# Mutating a minibinder against a bacterial translation initiation factor

The target is a translation initiation factor from Gammaproteobacteria.

Target sequence: MSSKKISLSDWQQQSSTLVYSTDSGTVTPDKTEKPAGTAFSDGFLRLKRETKGRNGKAVITIAGIAEPHDKLTDIAALLKKKCGCGGSVKDGVIEIQGDQRDTVSAELTKLGYKIKWAGG

Starting binder sequence: SKAARLAVVREVAAEVLRRTGRAEEFQNSLEFDVENDDPNLDRDMILAMARKRLGDLLSPEQIAELAREAWTRLAAAQ

Folding the sequences together gives this model.
Amino acid sequence: MSSKKISLSDWQQQSSTLVYSTDSGTVTPDKTEKPAGTAFSDGFLRLKRETKGRNGKAVITIAGIAEPHDKLTDIAALLKKKCGCGGSVKDGVIEIQGDQRDTVSAELTKLGYKIKWAGG
Amino acid sequence: SKAARLAVVREVAAEVLRRTGRAEEFQNSLEFDVENDDPNLDRDMILAMARKRLGDLLSPEQIAELAREAWTRLAAAQ
């Protein structure tokens, strides 16, 4: 028996997408489970302090965490609480308002990540 | 709406400024999260922001009250 009857496509599977049977732990086909970030080949996160916008406000961006968006949001929440500042997750990158480099680095290191600073 | 929530932030910041003389960092933190529709913005997050930014100017009770009031108004300003 083959499940490849494309003439019908079995529209019932489209919202659930393709459920590959060998997923460890039977991962639900929820769109939110895909990694939003991409790990770098050396396993180091890339942290960058940027000056955002016309006002020169500092932001720290954190790239390289290969986790789903919800997980990135949880990490961002931890960092924001330690820094007492704003922050968001956009396109798989965590943004933390302000320039508290040491606090952000320390918390990410406590979580087990390796850190590289870029651009200053 | 975002505009209504940003207006609440400005009102709260103006009150903080009048009471303490310093509100910029606290206001910036709230504005950042409102502008980005951050799902982590809740009463506990505002409490953390207020403790960090205003903890030398306000008592712990005043910090808790500020966070509660700010969150209540933000949540109502959909």
């Amino acid at each position: 028996m083959s499940s490849k009857k494309i003439s019908l496509s079995d529209w019932q599977q489209q919202s659930s997408t393709l459920v590959y049977s060998t997923d460890s732990g039977t991962v639900t086909p929820d769109k939110t489970e895909k990694p939003a970030g991409t790990a770098f080949s050396d396993g180091f996160l890339r942290l960058k302090r940027e000056t955002k916008g016309r006002n020169g406000k500092a932001v720290i961006t954190i790239a390289g965490i290969a986790e789903p968006h919800d997980k990135l949001t949880d990490i961002a929440a931890l960092l924001k609480k330690k820094c007492g500042c704003g922050g968001s997750v956009k396109d798989g990158v965590i943004e933390i308002q302000g320039d508290q480099r040491d606090t952000v680095s320390a918390e990410l290191t406590k979580l087990g990540y390796k850190i590289k600073w870029a651009g200053g | 709406s975002k505009a209504a929530r940003l207006a609440v932030v400005r009102e709260v910041a103006a009150e903080v400024l009048r009471r303490t003389g310093r509100a910029e960092e606290f206001q910036n933190s709230l504005e950042f999260d409102v502008e980005n529709d951050d799902p982590n913005l809740d009463r506990d997050m505002i409490l953390a922001m207020a403790r960090k930014r205003l903890g030398d100017l306000l008592s712990p009770e005043q910090i808790a009250e500020l966070a509660r009031e700010a969150w209540t108004r933000l949540a109502a300003a959909q």

All structures here, and every gain or loss in binding, are computed predictions that no measurement has confirmed.

## Helix 2 and the target's K80 to G87 stretch

Round 1 makes D33E in the binder's helix 2. D33 forms a salt bridge with the target's K80 and hydrogen bonds to the backbone of its G87. Carrying D33E, the binder is predicted to interact far more weakly than the starting design, which remains the baseline. The model cannot place the variant reliably. Since the charge is unchanged, the likely problem is length: an extra methylene may keep the carboxylate from satisfying both partners.

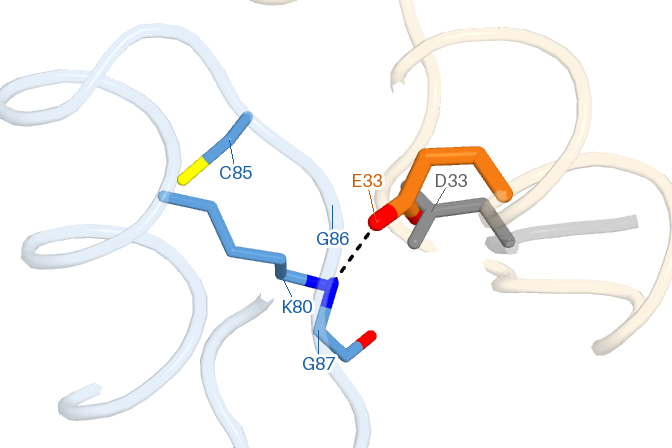
D33E near the target's K80, C85, G86 and G87, with the old side chain in gray, the new one in orange and target residues in blue. Here and below, any dashes link polar atoms that lie close in one sampled model; a bond that most other predictions lack is treated as absent in the text.

Round 2 combines S29A+E61S. S29, in helix 2, rests on the target's C85 and hydrogen bonds to its Q97, while E61, in helix 4, has no lasting target contact. With this pair, the modelled grip is far better, and both mutations enter the baseline.

A29 stays on C85 without the side-chain hydrogen bond, S61 remains uninvolved, and the binder's M49 loses its packing against C85. The contacts don't explain such a large gain. Alanine's preference for helices may help, but the two mutations can't be credited separately.

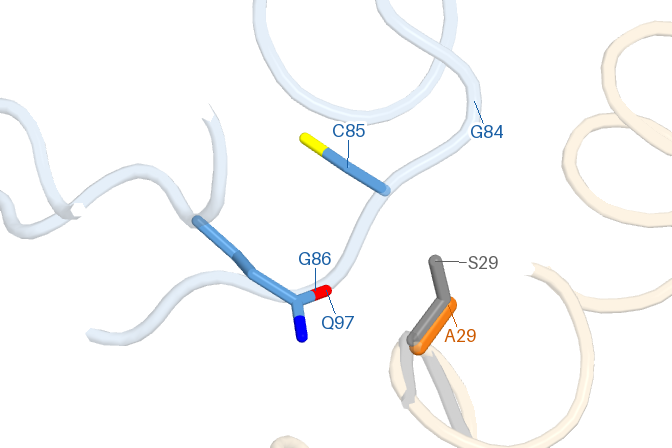
S29A beside the target's G84, C85, G86 and Q97.

Round 3 applies D33E to the updated baseline, where D33 still links the target's K80 to the G87 backbone. Predicted affinity falls steeply, and the mutation is dropped. Again there is no trustworthy bound structure. The same result in two backgrounds supports the idea that this site needs aspartate's shorter reach.

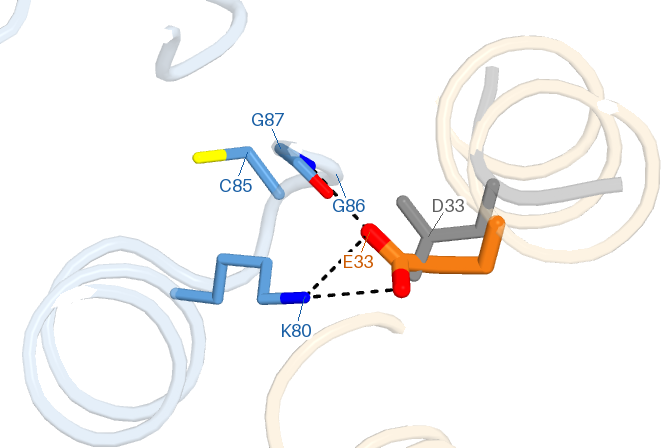
D33E with the target's K80, C85, G86 and G87.

Round 4 tests F32N+D44N. F32, in helix 2, lies across the target's G86, G87 and Q97, and D44, in helix 3, only grazes its K81. Modeling suggests that the binder loses a great deal of affinity, so the baseline stands.

No dependable binding mode emerges. Glycines leave backbone exposed for a flat ring to lie on, and a small amide probably covers it poorly. Removing a negative charge near K81 could also contribute.

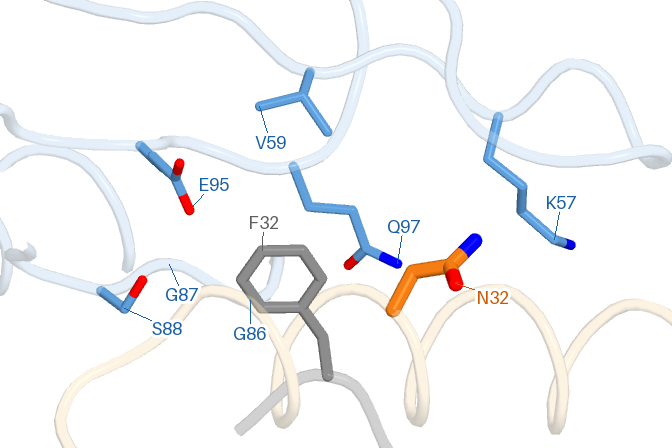
F32N, overlaid on the earlier design's pose, among the target's K57, V59, G86, G87, S88, E95 and Q97.

## The binder's loop and flanking helices

Round 5 takes P39E+N40L into the loop between helices 2 and 3. P39 brushes the target's T73, while N40 hydrogen bonds to the T73 backbone and sits against A77. The computed interaction is far weaker than the baseline's, and neither mutation is kept.

The variant's placement is too uncertain to give contacts. Leucine's side chain cannot hydrogen bond, and replacing proline may loosen the loop, so either change could be responsible.

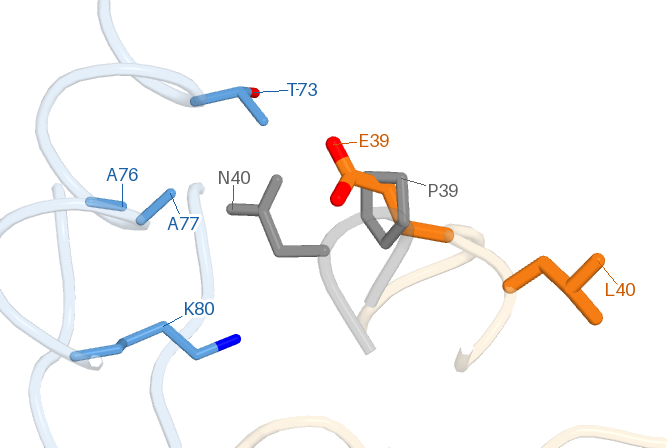
P39E+N40L, overlaid on the earlier design's pose, near the target's T73, A76, A77 and K80.

Round 6 pairs N28F+M49R. N28, in helix 2, hydrogen bonds to the target's K57 and, through its own backbone, to Q97. M49, in helix 3, lightly touches the target's G84, C85 and G86. With these mutations, the binder is expected to grip far worse, and the baseline is unchanged.

The model finds no convincing complex. Phenylalanine gives up the amide that pairs with K57, and arginine brings positive charge toward a lysine-rich surface, both plausible penalties.

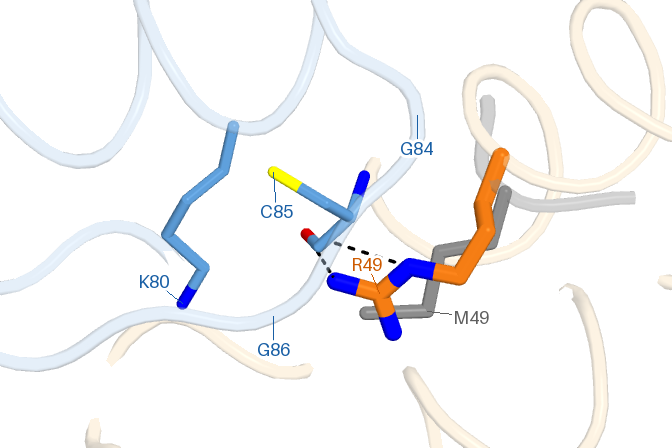
M49R facing the target's K80, G84, C85 and G86.

Round 7 introduces A29I+D44E. A29 nestles against the target's C85, and D44 is just within reach of its K81. Predicted affinity drops sharply, so both are discarded.

How this variant would sit is unresolved. Bulky, beta-branched isoleucine may not fit where alanine and serine do, although the longer acid at position 44 could share the blame.

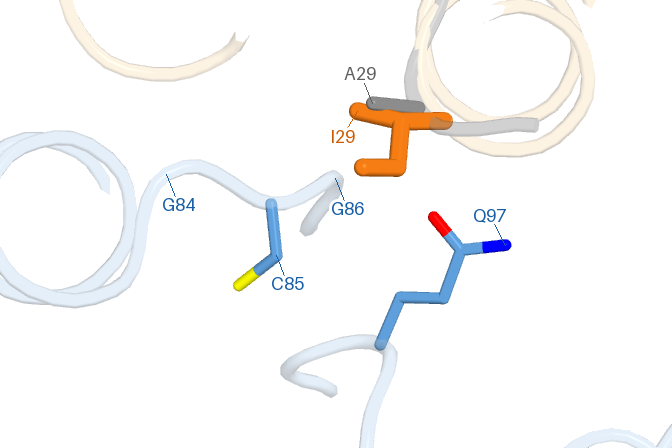
A29I next to the target's G84, C85, G86 and Q97.

## The target's strands and the edges of the site

Round 8 makes F32W+R43E. F32 covers the target's G86, G87 and Q97, while R43, in helix 3, has no persistent partner on the target. Modeling suggests that the binder gains affinity, and the pair joins the baseline.

W32 keeps the phenylalanine's contacts and extends to the target's V59, so the larger ring probably buries more of the strand surface. E43 makes no steady contact, but swapping a positive charge for a negative one could suit the target's lysines from a distance. Their contributions aren't separated.

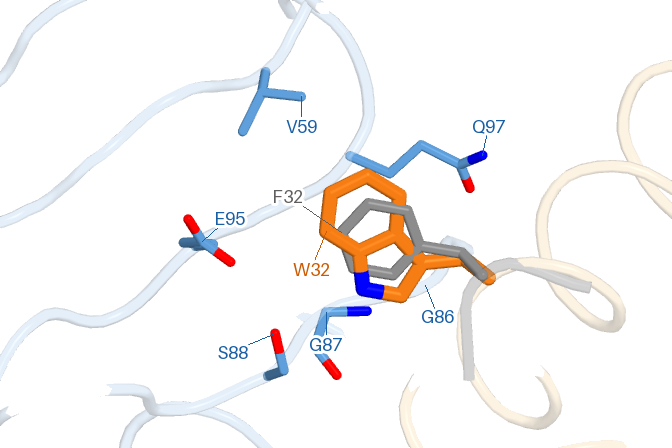
F32W among the target's V59, G86, G87, S88, E95 and Q97.

Round 9 tries N28Q+N40W. In this baseline, N28 bonds through its backbone to the target's Q97, and N40 holds the target's T73 backbone while leaning on A77. Carrying both mutations, the binder has a far weaker predicted interaction, and neither goes forward.

No reliable docking results. Tryptophan is probably unable to reproduce asparagine's compact hydrogen bond to the target helix, though the longer amide at position 28 may matter too.

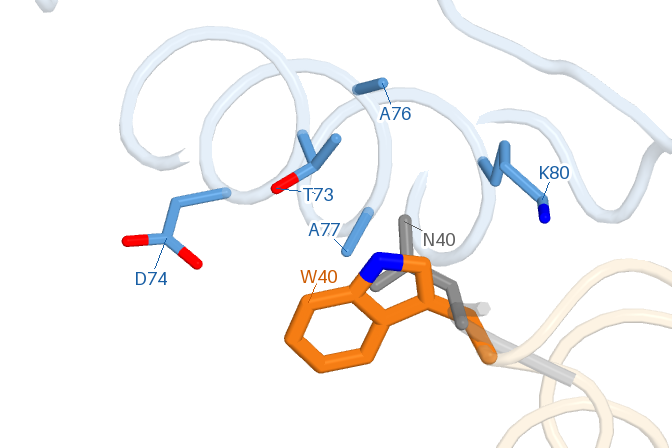
N40W beside the target's T73, D74, A76, A77 and K80.

Round 10 makes a single mutation in helix 3, R53N. R53 hydrogen bonds to the backbone of the target's C83 and G84, where a helix runs into a loop. With R53N, the modelled grip improves, and this becomes the baseline.

N53 keeps the bond to G84 and gives up the one to C83, so the gain doesn't come from added contacts. A short amide may pay less to be held in place than a flexible arginine, and it removes positive charge near the target's lysines.

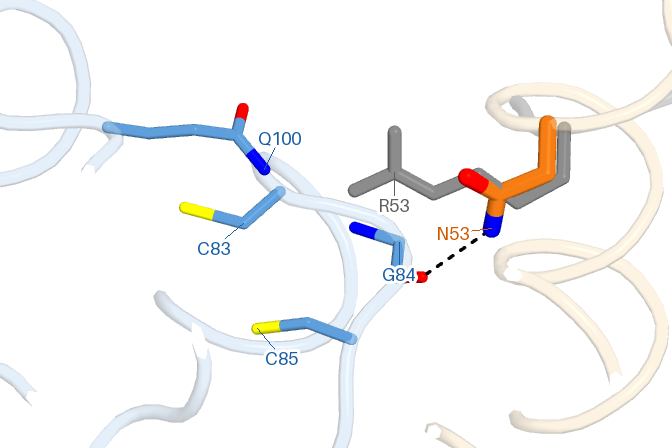
R53N near the target's C83, G84, C85 and Q100.

Round 11 combines W32L+D44W. W32 spans the target's V59, G86, G87 and Q97, and D44 now forms a salt bridge with its K81. Computed affinity falls a long way, leaving the baseline as it is.

The model settles on no credible arrangement. Leucine is hydrophobic but lacks a broad, flat face, and tryptophan at position 44 cannot form the salt bridge. Either loss could be costly.

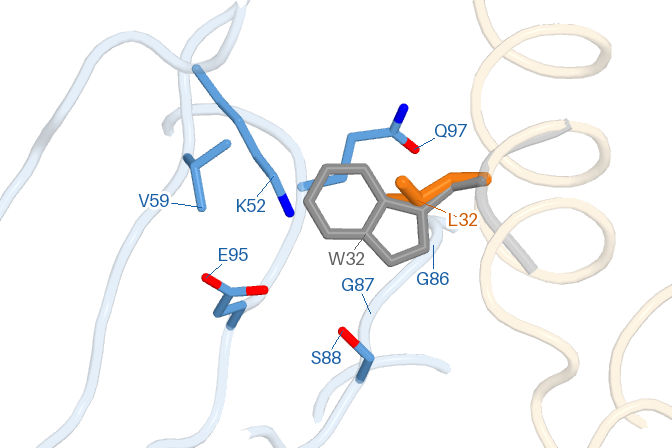
W32L, overlaid on the earlier design's pose, with the target's K52, V59, G86, G87, S88, E95 and Q97.

## Polar contacts around the target's K80 and G84

Round 12 tests D33N+K52R. D33 ties together the target's K80 and G87, and the binder's K52, in helix 3, lies against the target's C83 and G84. Modeling suggests a large loss of affinity, and the pair is set aside.

N33 retains a hydrogen bond to K80, but the salt bridge and the G87 bond are gone. R52 rests only on G84, and the binder's N28 loses its bond to the target's K57. Together with D33E, this suggests that position 33 needs both aspartate's charge and its length, although K52R may add to the damage.

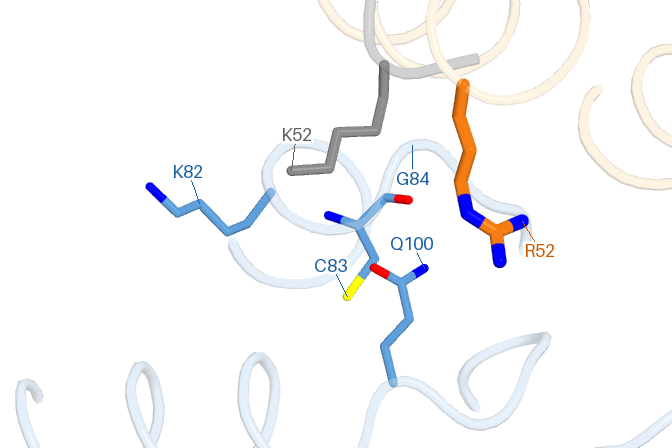
The binder's K52R beside the target's K82, C83, G84 and Q100.

Round 13 makes A29S+N53Q. A29 sits on the target's C85 and bonds through its backbone to Q97, while N53 bonds to the target's G84 backbone. The predicted interaction is weaker than the baseline's, so A29 and N53 stay.

S29 keeps the C85 contact and hydrogen bonds to Q97, and Q53 still reaches G84. More changes elsewhere: the binder's W32 and N36 pick up the target's S88, and M49 regains C85, but the N28 bond to K57, the W32 packing on G86 and the D44 salt bridge to K81 all disappear. The binder may be shifting into a less favorable seat, with neither mutation isolated as the cause.

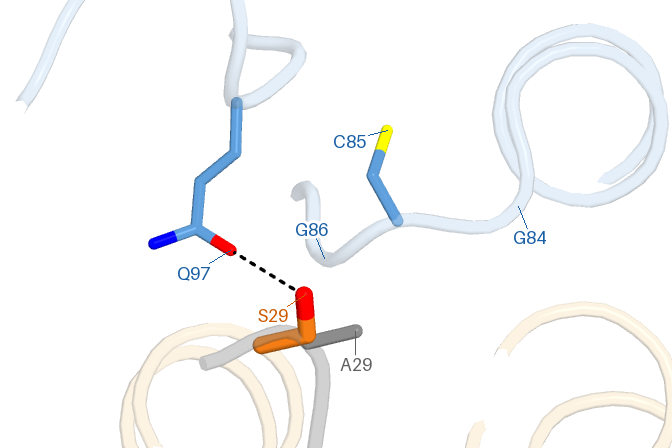
A29S with the target's G84, C85, G86 and Q97.

## Helix 2, the loop and helix 3 across the target's face

Round 14 introduces N28Y+N40L. N28 hydrogen bonds to the target's K57 and, by its backbone, to Q97, while N40 bonds to the target's T73 backbone and touches A77. With these mutations, the expected grip is far worse, and both are dropped.

Y28 lies against K57 and Q97 and keeps the backbone bond, and L40 lies against T73 and A77. Both side-chain hydrogen bonds are lost, as is the salt bridge from the binder's D44 to K81. Extra packing apparently doesn't make up for these polar contacts.

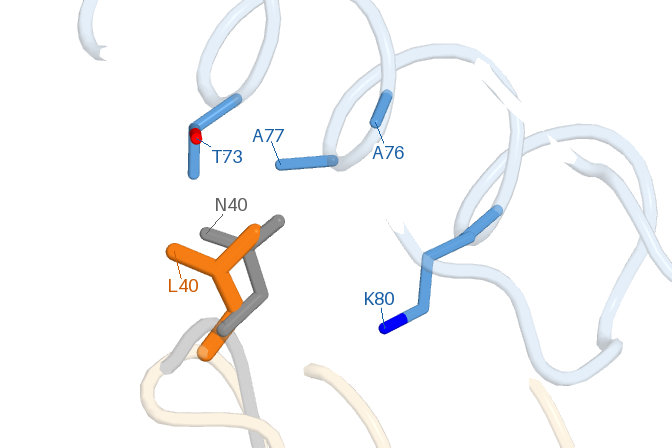
N40L against the target's T73, A76, A77 and K80.

Round 15 pairs W32Y+N40D. W32 covers the target's V59, G86, G87 and Q97, and N40 links the loop to the target's T73 and A77. Predicted affinity declines steeply, so the baseline holds.

Y32 gains a hydrogen bond to the target's E95 but no longer reaches V59. D40 only skims the target's T73, A77 and K80. Aspartate has asparagine's shape without its hydrogen bond donor, which could explain the missing T73 bond. The smaller ring may cost something as well.

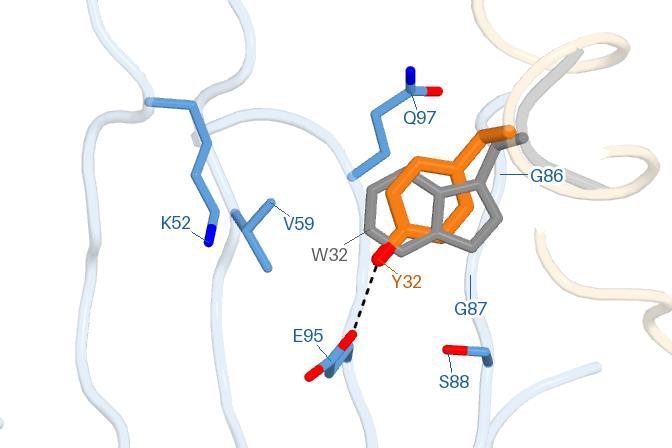
W32Y among the target's K52, V59, G86, G87, S88, E95 and Q97.

Round 16 tries W32H+A48W. W32 stretches from the target's V59 over G86, G87 and Q97, and A48, in helix 3, touches its K81. Modeling suggests that the binder loses much of its affinity, and neither mutation is retained.

H32 stays on G86, G87 and Q97 and adds a hydrogen bond to the G87 backbone, but loses V59. W48 finds no partner beyond K81, and the binder's M49 comes off the target's G84. A smaller, more polar ring probably buries less surface, while the bulk at position 48 may displace helix 3.

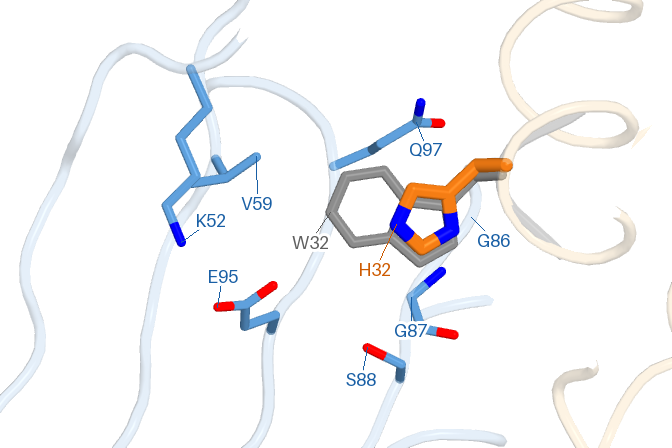
W32H with the target's K52, V59, G86, G87, S88, E95 and Q97.

## What the target wants from a binder

The best design is the round 10 baseline, carrying S29A+F32W+R43E+R53N+E61S. Its interface is modelled with confidence, and it is predicted to bind far better than the starting design.

Final binder sequence: SKAARLAVVREVAAEVLRRTGRAEEFQNALEWDVENDDPNLDEDMILAMARKNLGDLLSPSQIAELAREAWTRLAAAQ

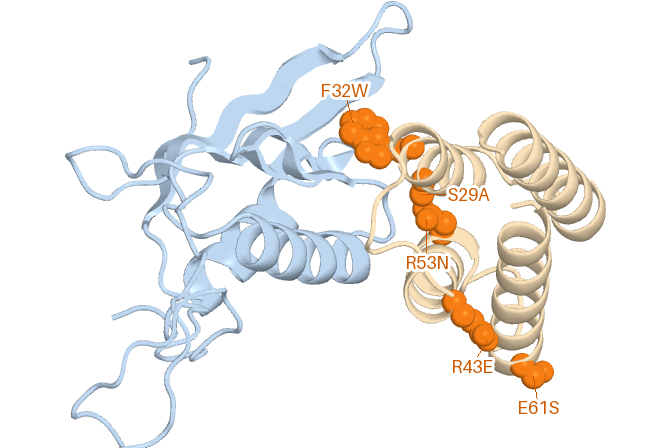
The final complex, with the target in pale blue, the binder in pale orange and side chains that differ from the start as orange spheres.

On the binder's helix 2, the predictions favor aspartate at 33, linking the target's K80 and G87, and a broad aromatic at 32, preferably tryptophan, over the target's V59, G86, G87 and Q97. They also favor a small residue, preferably alanine, at 29 against the target's C85, and asparagine at 28 near its K57.

In the loop, they favor asparagine at 40 for the target's T73 backbone, alongside the untested salt bridge from the binder's D38 to K80. On helix 3, they favor asparagine at 53 for the target's G84 backbone and aspartate at 44 for its K81. The binder's M45, A48, M49 and K52 supply packing along the target's A77 to G84 stretch.

The predictions argue against lengthening or neutralizing the binder's D33, shrinking W32, adding bulk at 29 or 48, replacing N28 or N40 with large hydrophobic residues, and placing arginine near the target's G84. Only D33E and R53N are tested alone, so the other preferences rest on paired mutations and are less certain.